# Design review: a nanobody against L-rhamnose mutarotase

A leucine on a loop of the target, L-rhamnose mutarotase, was the landmark of this site: the starting nanobody's framework, CDR2 and CDR3 all converged on it. Every structure and outcome described here was computed from predicted models of the interface, and none was measured.

Target sequence: MKRKAFLIESKPGLSEEYKKRHNPIWPELKQELKKHGVCNYSIFLHENSESLFGYFEVEDEALFEKLGESEVMQQWWGYMTEVLVCESDQSLKAKEEMLSEVFHLD

Starting nanobody: EVQLVESGGGLVQPGGSLTLSCAASGFTLSSYAMAWYRQAPGKKRELVAGITKRGGAFYMDSVKGRFTISRDNAKNSVYLQMNSLRAEDTAVYYCATIDFGVSFSGGSGEVDLWGQGTLVTVSS

This is the structural model for those sequences.
Amino acid sequence: MKRKAFLIESKPGLSEEYKKRHNPIWPELKQELKKHGVCNYSIFLHENSESLFGYFEVEDEALFEKLGESEVMQQWWGYMTEVLVCESDQSLKAKEEMLSEVFHLD
Amino acid sequence: EVQLVESGGGLVQPGGSLTLSCAASGFTLSSYAMAWYRQAPGKKRELVAGITKRGGAFYMDSVKGRFTISRDNAKNSVYLQMNSLRAEDTAVYYCATIDFGVSFSGGSGEVDLWGQGTLVTVSS
Repeated sequence: MKRKAFLIESKPGLSEEYKKRHNPIWPELKQELKKHGVCNYSIFLHENSESLFGYFEVEDEALFEKLGESEVMQQWWGYMTEVLVCESDQSLKAKEEMLSEVFHLD
Repeated sequence: EVQLVESGGGLVQPGGSLTLSCAASGFTLSSYAMAWYRQAPGKKRELVAGITKRGGAFYMDSVKGRFTISRDNAKNSVYLQMNSLRAEDTAVYYCATIDFGVSFSGGSGEVDLWGQGTLVTVSS
């Protein structure tokens, strides 16, 4: 198990829509994430900045990397561009920062 | 040369329909996801709809239920069927290839190639 954390931002005023789209996420997306070994996935909102702090665990990093080829994952990324700050106005990738683990307690 | 050429734009009344076509030359569309973007006067270019290599479509909320994206790999083309058109749909429409790259951080979707655009005007 590898622990992963990231930081992304919703567009101004769209964090509520971000929450709505995840509650629930598409059943097919849930299946894809689990199929690729993703578990213990939580996303936290810092309301003042509209920053979204995600944590998840992966069983196999090589398997996880295959998500880029998933049809459902690509549809999700396209769909979510409406509510996320992306790398550019034309990008389907959220502007994301992967975070380093500095502490862990079992 | 490698290019995307849009066609089918024009003037249409509110409530009308229009079909946009995008033909690729110099490369094979079957290896790419495709998207339609639009840019209204004074606005940023925005995503409208996309379609994966195997035909999975996604739509922005503003067009969902009214627009349908499709692809025909044998004709090396992608289409946007636009129904129930509204004045706010007035824009230059661009076809684009999307490269869903695989990266350590879980993938990325970047525009690799743009078409030159076709103008759609919705006016009475």

Numbering runs sequentially along each chain, without an antibody scheme. The leucine, target L92, lay against binder L47, F58, I98 and F100 and shared a backbone hydrogen bond with G109. CDR2 met the target's helical E71 and Q75, while CDR3 reached its E65, E96 and M98. Each step applied one or more swaps to the parent sequence, the best design up to that point.

## The loop around target L92

In step 1, F58N+I98W sent computed binding sharply down. Binder F58 had rested on target Q75, G78 and L92, and I98 also on L92, but the variant could not be placed reliably. Losing an aromatic face or crowding the leucine with tryptophan could each have been responsible. Neither swap was kept.

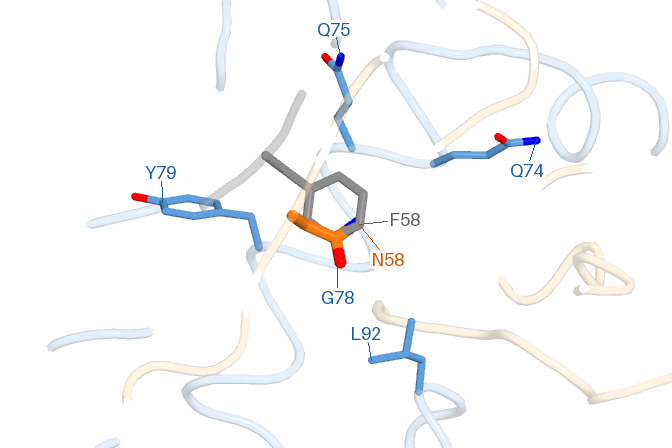
F58N is shown near target Q75, G78 and L92, with the old side chain gray, the new one orange and target residues blue. Here and below, any dashes link polar atoms that lie close in one sampled model; the discussion ignores those that don't recur across predictions.

Step 2, A33H+S108W+G109F, also brought a large drop in computed binding and was discarded. Binder A33 and S108 had only grazed the target, whereas G109 had bonded through its backbone to target S91 and L92. No dependable pose emerged, perhaps because bulky rings prevented that close approach.

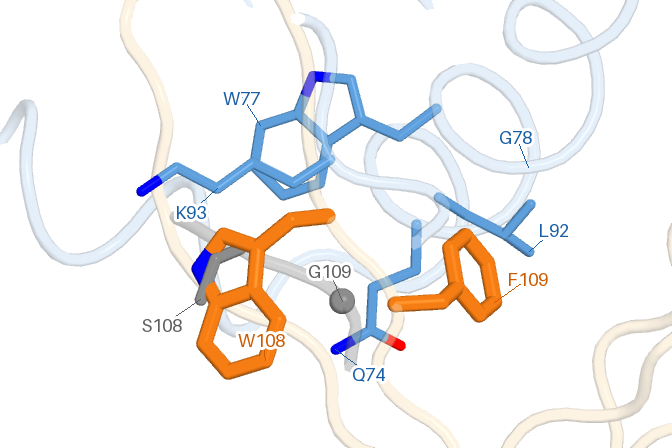
G109F and S108W are shown near target W77, L92 and K93.

## The strand face and target E71

With G56L+F104Y in step 3, computed binding went up. Both binder positions had made only glancing contact. Now L56 leaned on target E71 and V72, while Y104 settled against target K4, F56, F64 and M98. The backbones of Y104 and S105 gained hydrogen bonds to target E96, although I98 left target L92. Fuller packing probably helped, but neither swap could be credited alone. This became the parent sequence.

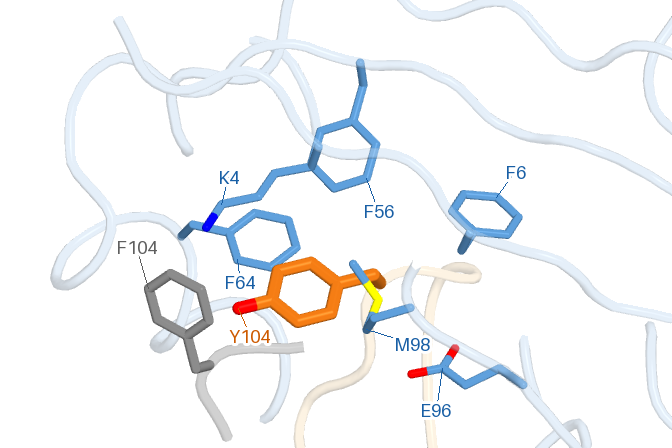
F104Y is shown among target K4, F56, F64, E96 and M98, with the old binder laid onto the new pose.

Step 4 introduced S105D, and computed binding fell. The serine had touched target F6 and I8 and held E96 through both side chain and backbone. Aspartate bonded instead to target Y18, H22 and W76, giving up I8 and E96. Its negative charge may have steered it away from the glutamate, and serine was retained.

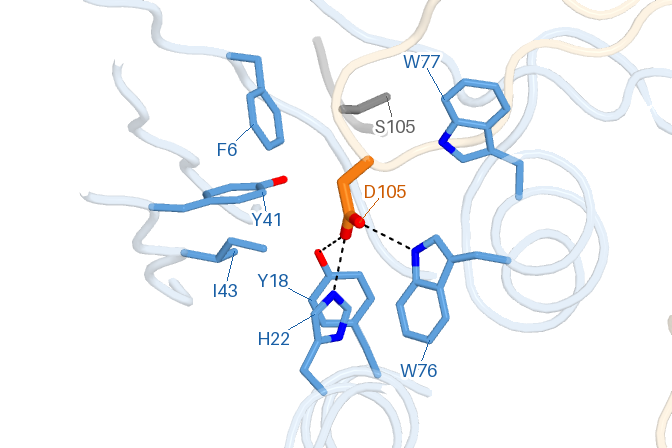
S105D is shown with target F6, Y18, H22 and W76.

R54D, in step 5, likewise lowered computed binding and was dropped. The backbone hydrogen bond and packing with target E71 survived, but two carboxylates now sat close together, and binder L56 lost target V72. Charge repulsion was the likely cost.

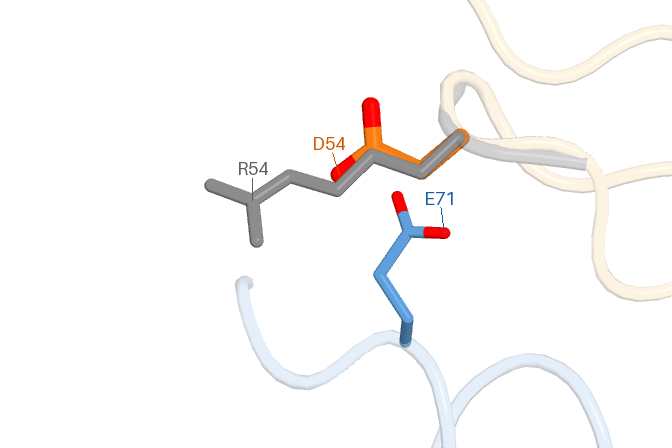
R54D is shown beside target E71.

Step 6 combined T52Y+K53H+G109W, and computed binding dropped steeply. Binder T52 had hydrogen-bonded to target E71, K53 had only brushed it, and G109 had paired with the backbone of target L92. Without a trustworthy pose the cause stayed open, though as in step 2 a large ring had replaced G109. The parent sequence stood.

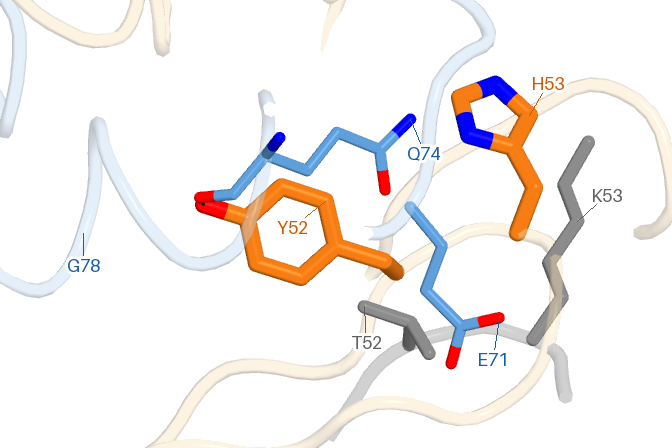
T52Y and K53H are shown near target E71, Q74 and G78.

## CDR3 beside target W77

After L56G+G107V in step 7, computed binding was about level. Binder position 56 lost its packing on target E71 and V72. Meanwhile V107 engaged target W77, L92, K93 and A94, which glycine had merely skirted, and formed a backbone hydrogen bond with A94. Binder I98 also returned to target L92. A gain may have offset a loss, and neither swap was carried forward.

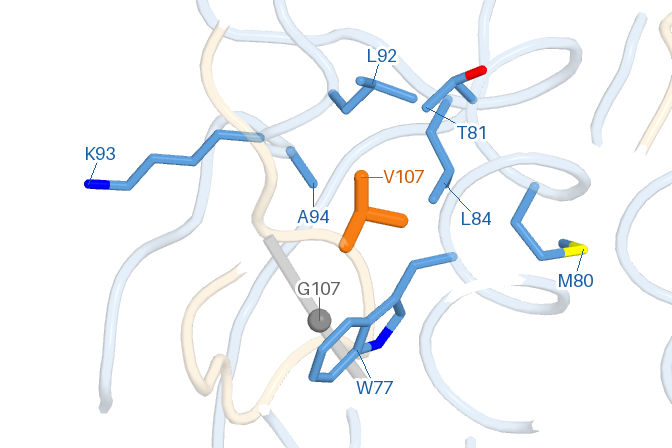
G107V is shown among target W77, L92, K93 and A94.

Step 8 tried G107H alone, and computed binding went down. Histidine lay against target W77, L84 and A94, and binder I98 regained target L92. However, binder Y104 lost its bond to target E96, S105 left target I8, and R45 left target Q90. Fitting the ring seemed to disturb contacts elsewhere, so glycine stayed.

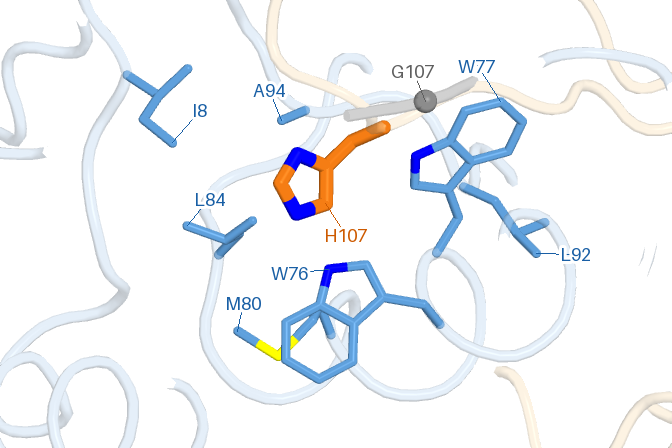
G107H is shown with target W77, L84 and A94.

In step 9, G106D+G107L cut computed binding severely and was set aside. Both glycines had sat lightly beside target W77, and no reliable placement was found for the variant. A charge beside that ring, added bulk or lost backbone flexibility were all possible causes.

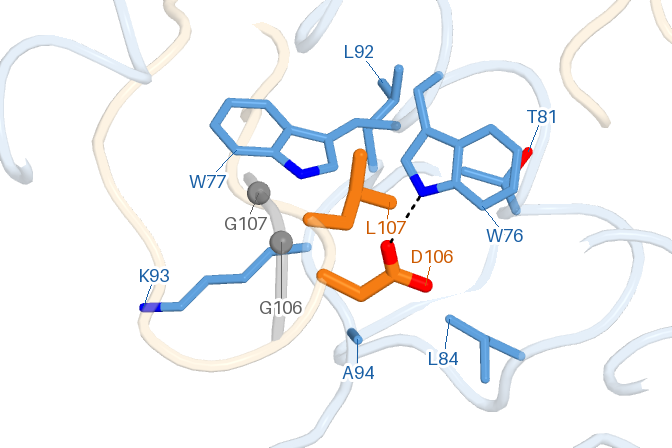
G107L and G106D are shown near target W77, L92 and A94.

Step 10, G101K+V102A+G107V, raised computed binding. Binder K101 hardly reached target G68, while A102 kept the contact with target E65 and added L67. V107 nestled against target M73 and W77 and bonded to W77 through its backbone, as binder F100 lost that tryptophan. A compact hydrophobic side chain plausibly suited this nonpolar patch, though its share of the gain was not isolated. All three swaps entered the parent sequence.

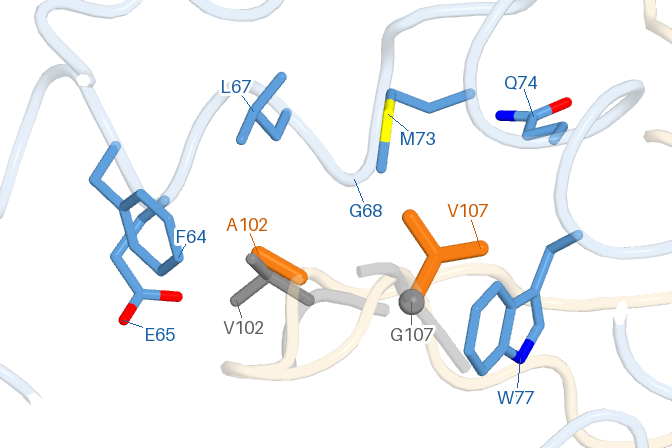
G107V and V102A are shown with target E65, L67, M73 and W77.

## The helical face and neighboring strands

K53R+L56F, in step 11, moved computed binding down and was not kept. Arginine at binder position 53 remained as peripheral to target E71 as lysine had been. L56 had by now spanned target E71 and Q75, but phenylalanine reached only E71, suggesting that the flat ring fitted this helix less well.

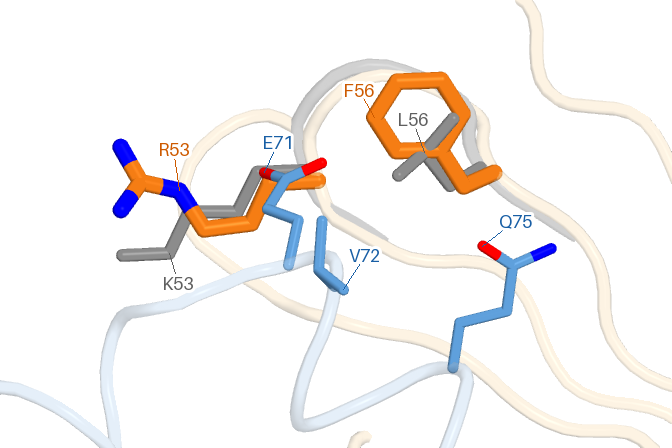
L56F and K53R are shown beside target E71, V72 and Q75.

Step 12 made the single swap F58R, and computed binding plunged. The phenylalanine had bridged target Q75, G78 and L92, and with arginine there was no credible pose. As with asparagine in step 1, a polar side chain probably could not replace a ring covering glycine and leucine. F58 remained.

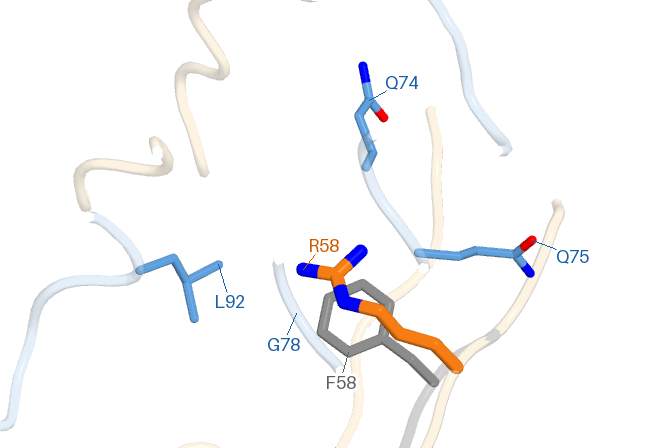
F58R is shown near target Q75, G78 and L92.

With R54S+S105G in step 13, computed binding declined. Binder S54 offered target E71 a hydrogen bond in place of arginine's salt bridge and packing. G105 kept its backbone bond to target E96 but lost the side-chain bond and the contacts with F6 and I8. CDR3 also rearranged, with V107 trading target M73 and its bond to W77 for L92 and A94. Either swap could have caused the decline, and both were rejected.

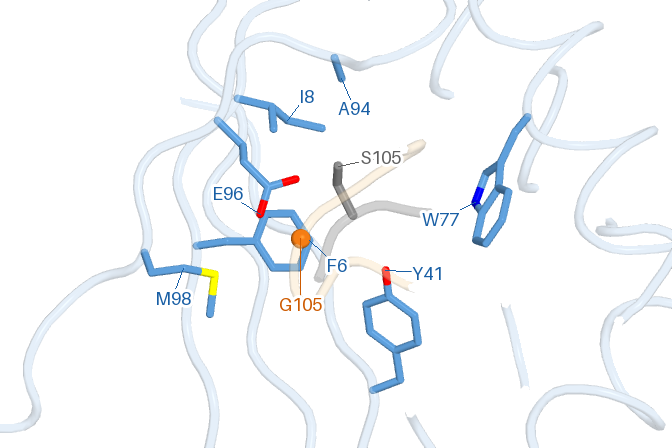
S105G is shown with target F6, I8 and E96.

## CDR3 across the strands and helices

Step 14, F100V+Y104F, took computed binding far below that of the parent sequence, which was retained. Binder F100 had contacted target Q74 and L92, and Y104 had covered target K4, F6, F56 and M98. The variant's pose was too uncertain to show whether the missing ring at 100 or the missing hydroxyl at 104 mattered more.

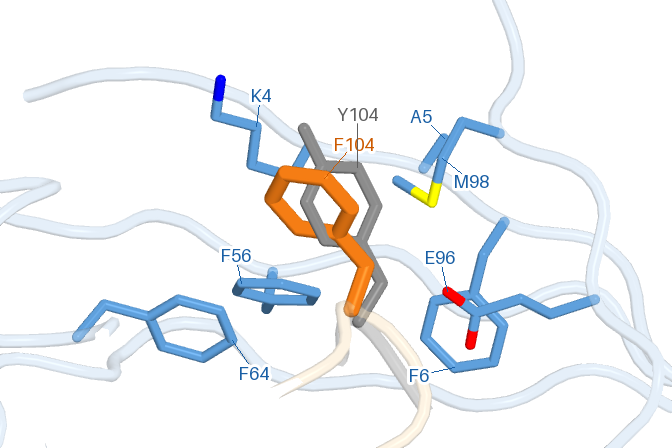
Y104F is shown among target K4, F6, F56 and M98.

In step 15, A102D produced a large fall in computed binding and was discarded. Alanine had fitted against target E65 and L67, whereas aspartate held no stable contact, possibly because E65 repelled it. The disruption extended along the loop: binder S103 and Y104 lost their bonds to target E96, and Y104 left target F6.

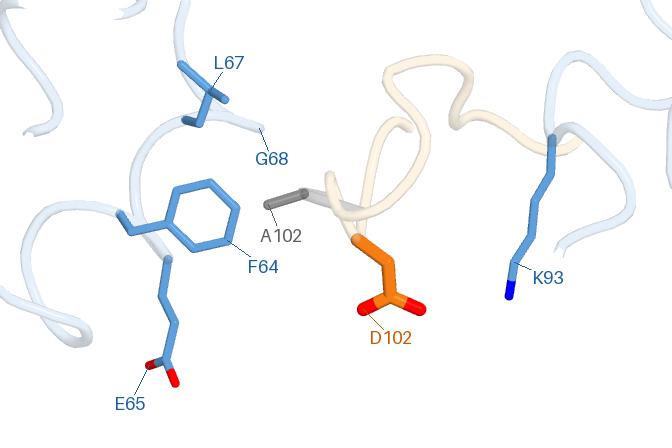
A102D is shown near target E65 and L67.

Step 16 introduced F100W, and computed binding rose. Tryptophan preserved the packing on target Q74 and L92, reached W77 and added a hydrogen bond to Q74. Binder E110 also gained a salt bridge with target K93. The indole's broader face and hydrogen-bonding nitrogen probably suited this partly polar surface, and the swap was kept.

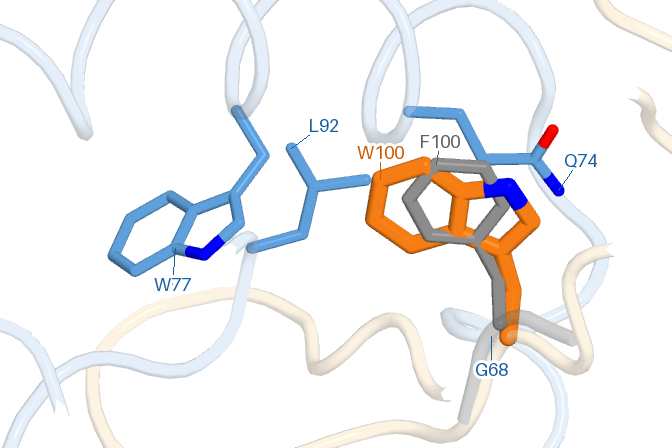
F100W is shown with target Q74, W77 and L92.

## The whole interface

The best design carried G56L+F100W+G101K+V102A+F104Y+G107V. Its computed binding was far above that of the starting nanobody, and its interface was predicted with confidence.

Final nanobody: EVQLVESGGGLVQPGGSLTLSCAASGFTLSSYAMAWYRQAPGKKRELVAGITKRGLAFYMDSVKGRFTISRDNAKNSVYLQMNSLRAEDTAVYYCATIDWKASYSGVSGEVDLWGQGTLVTVSS

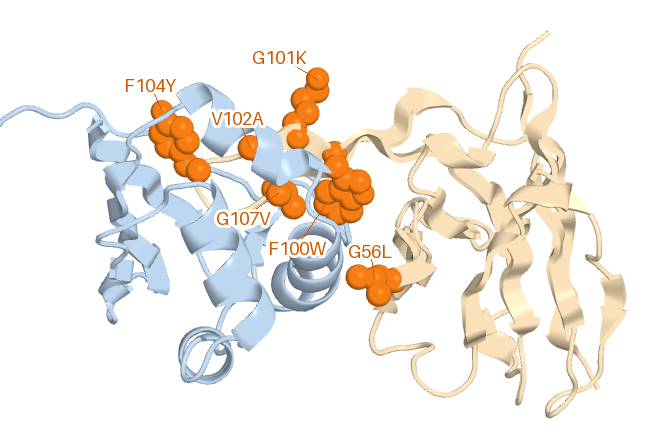
The final complex is shown with the target pale blue, the binder pale orange and side chains that differ from the start as orange spheres.

The predictions favored aromatic side chains around target L92, with phenylalanine at binder position 58 and tryptophan at 100, each supported by a single swap. On the strand face they favored serine at 105, which touched target F6 and I8 while bonding to E96. Tyrosine at 104, leucine at 56, alanine at 102 and valine at 107 supplied further packing, though each arrived alongside other swaps. Binder T52 and R54 held target E71, and G109 paired with the backbone of target L92.

The predictions disfavored aspartate at binder positions 54, 102 and 105, which faced target E71, E65 and E96 respectively. They also disfavored arginine at 58 and histidine at 107. Large rings at 109 and leucine at 107 looked risky, but were seen only in combinations. Overall, the models preferred a binder with aromatic anchors, small residues where CDR3 ran close to the target, and no added negative charge beside these glutamates.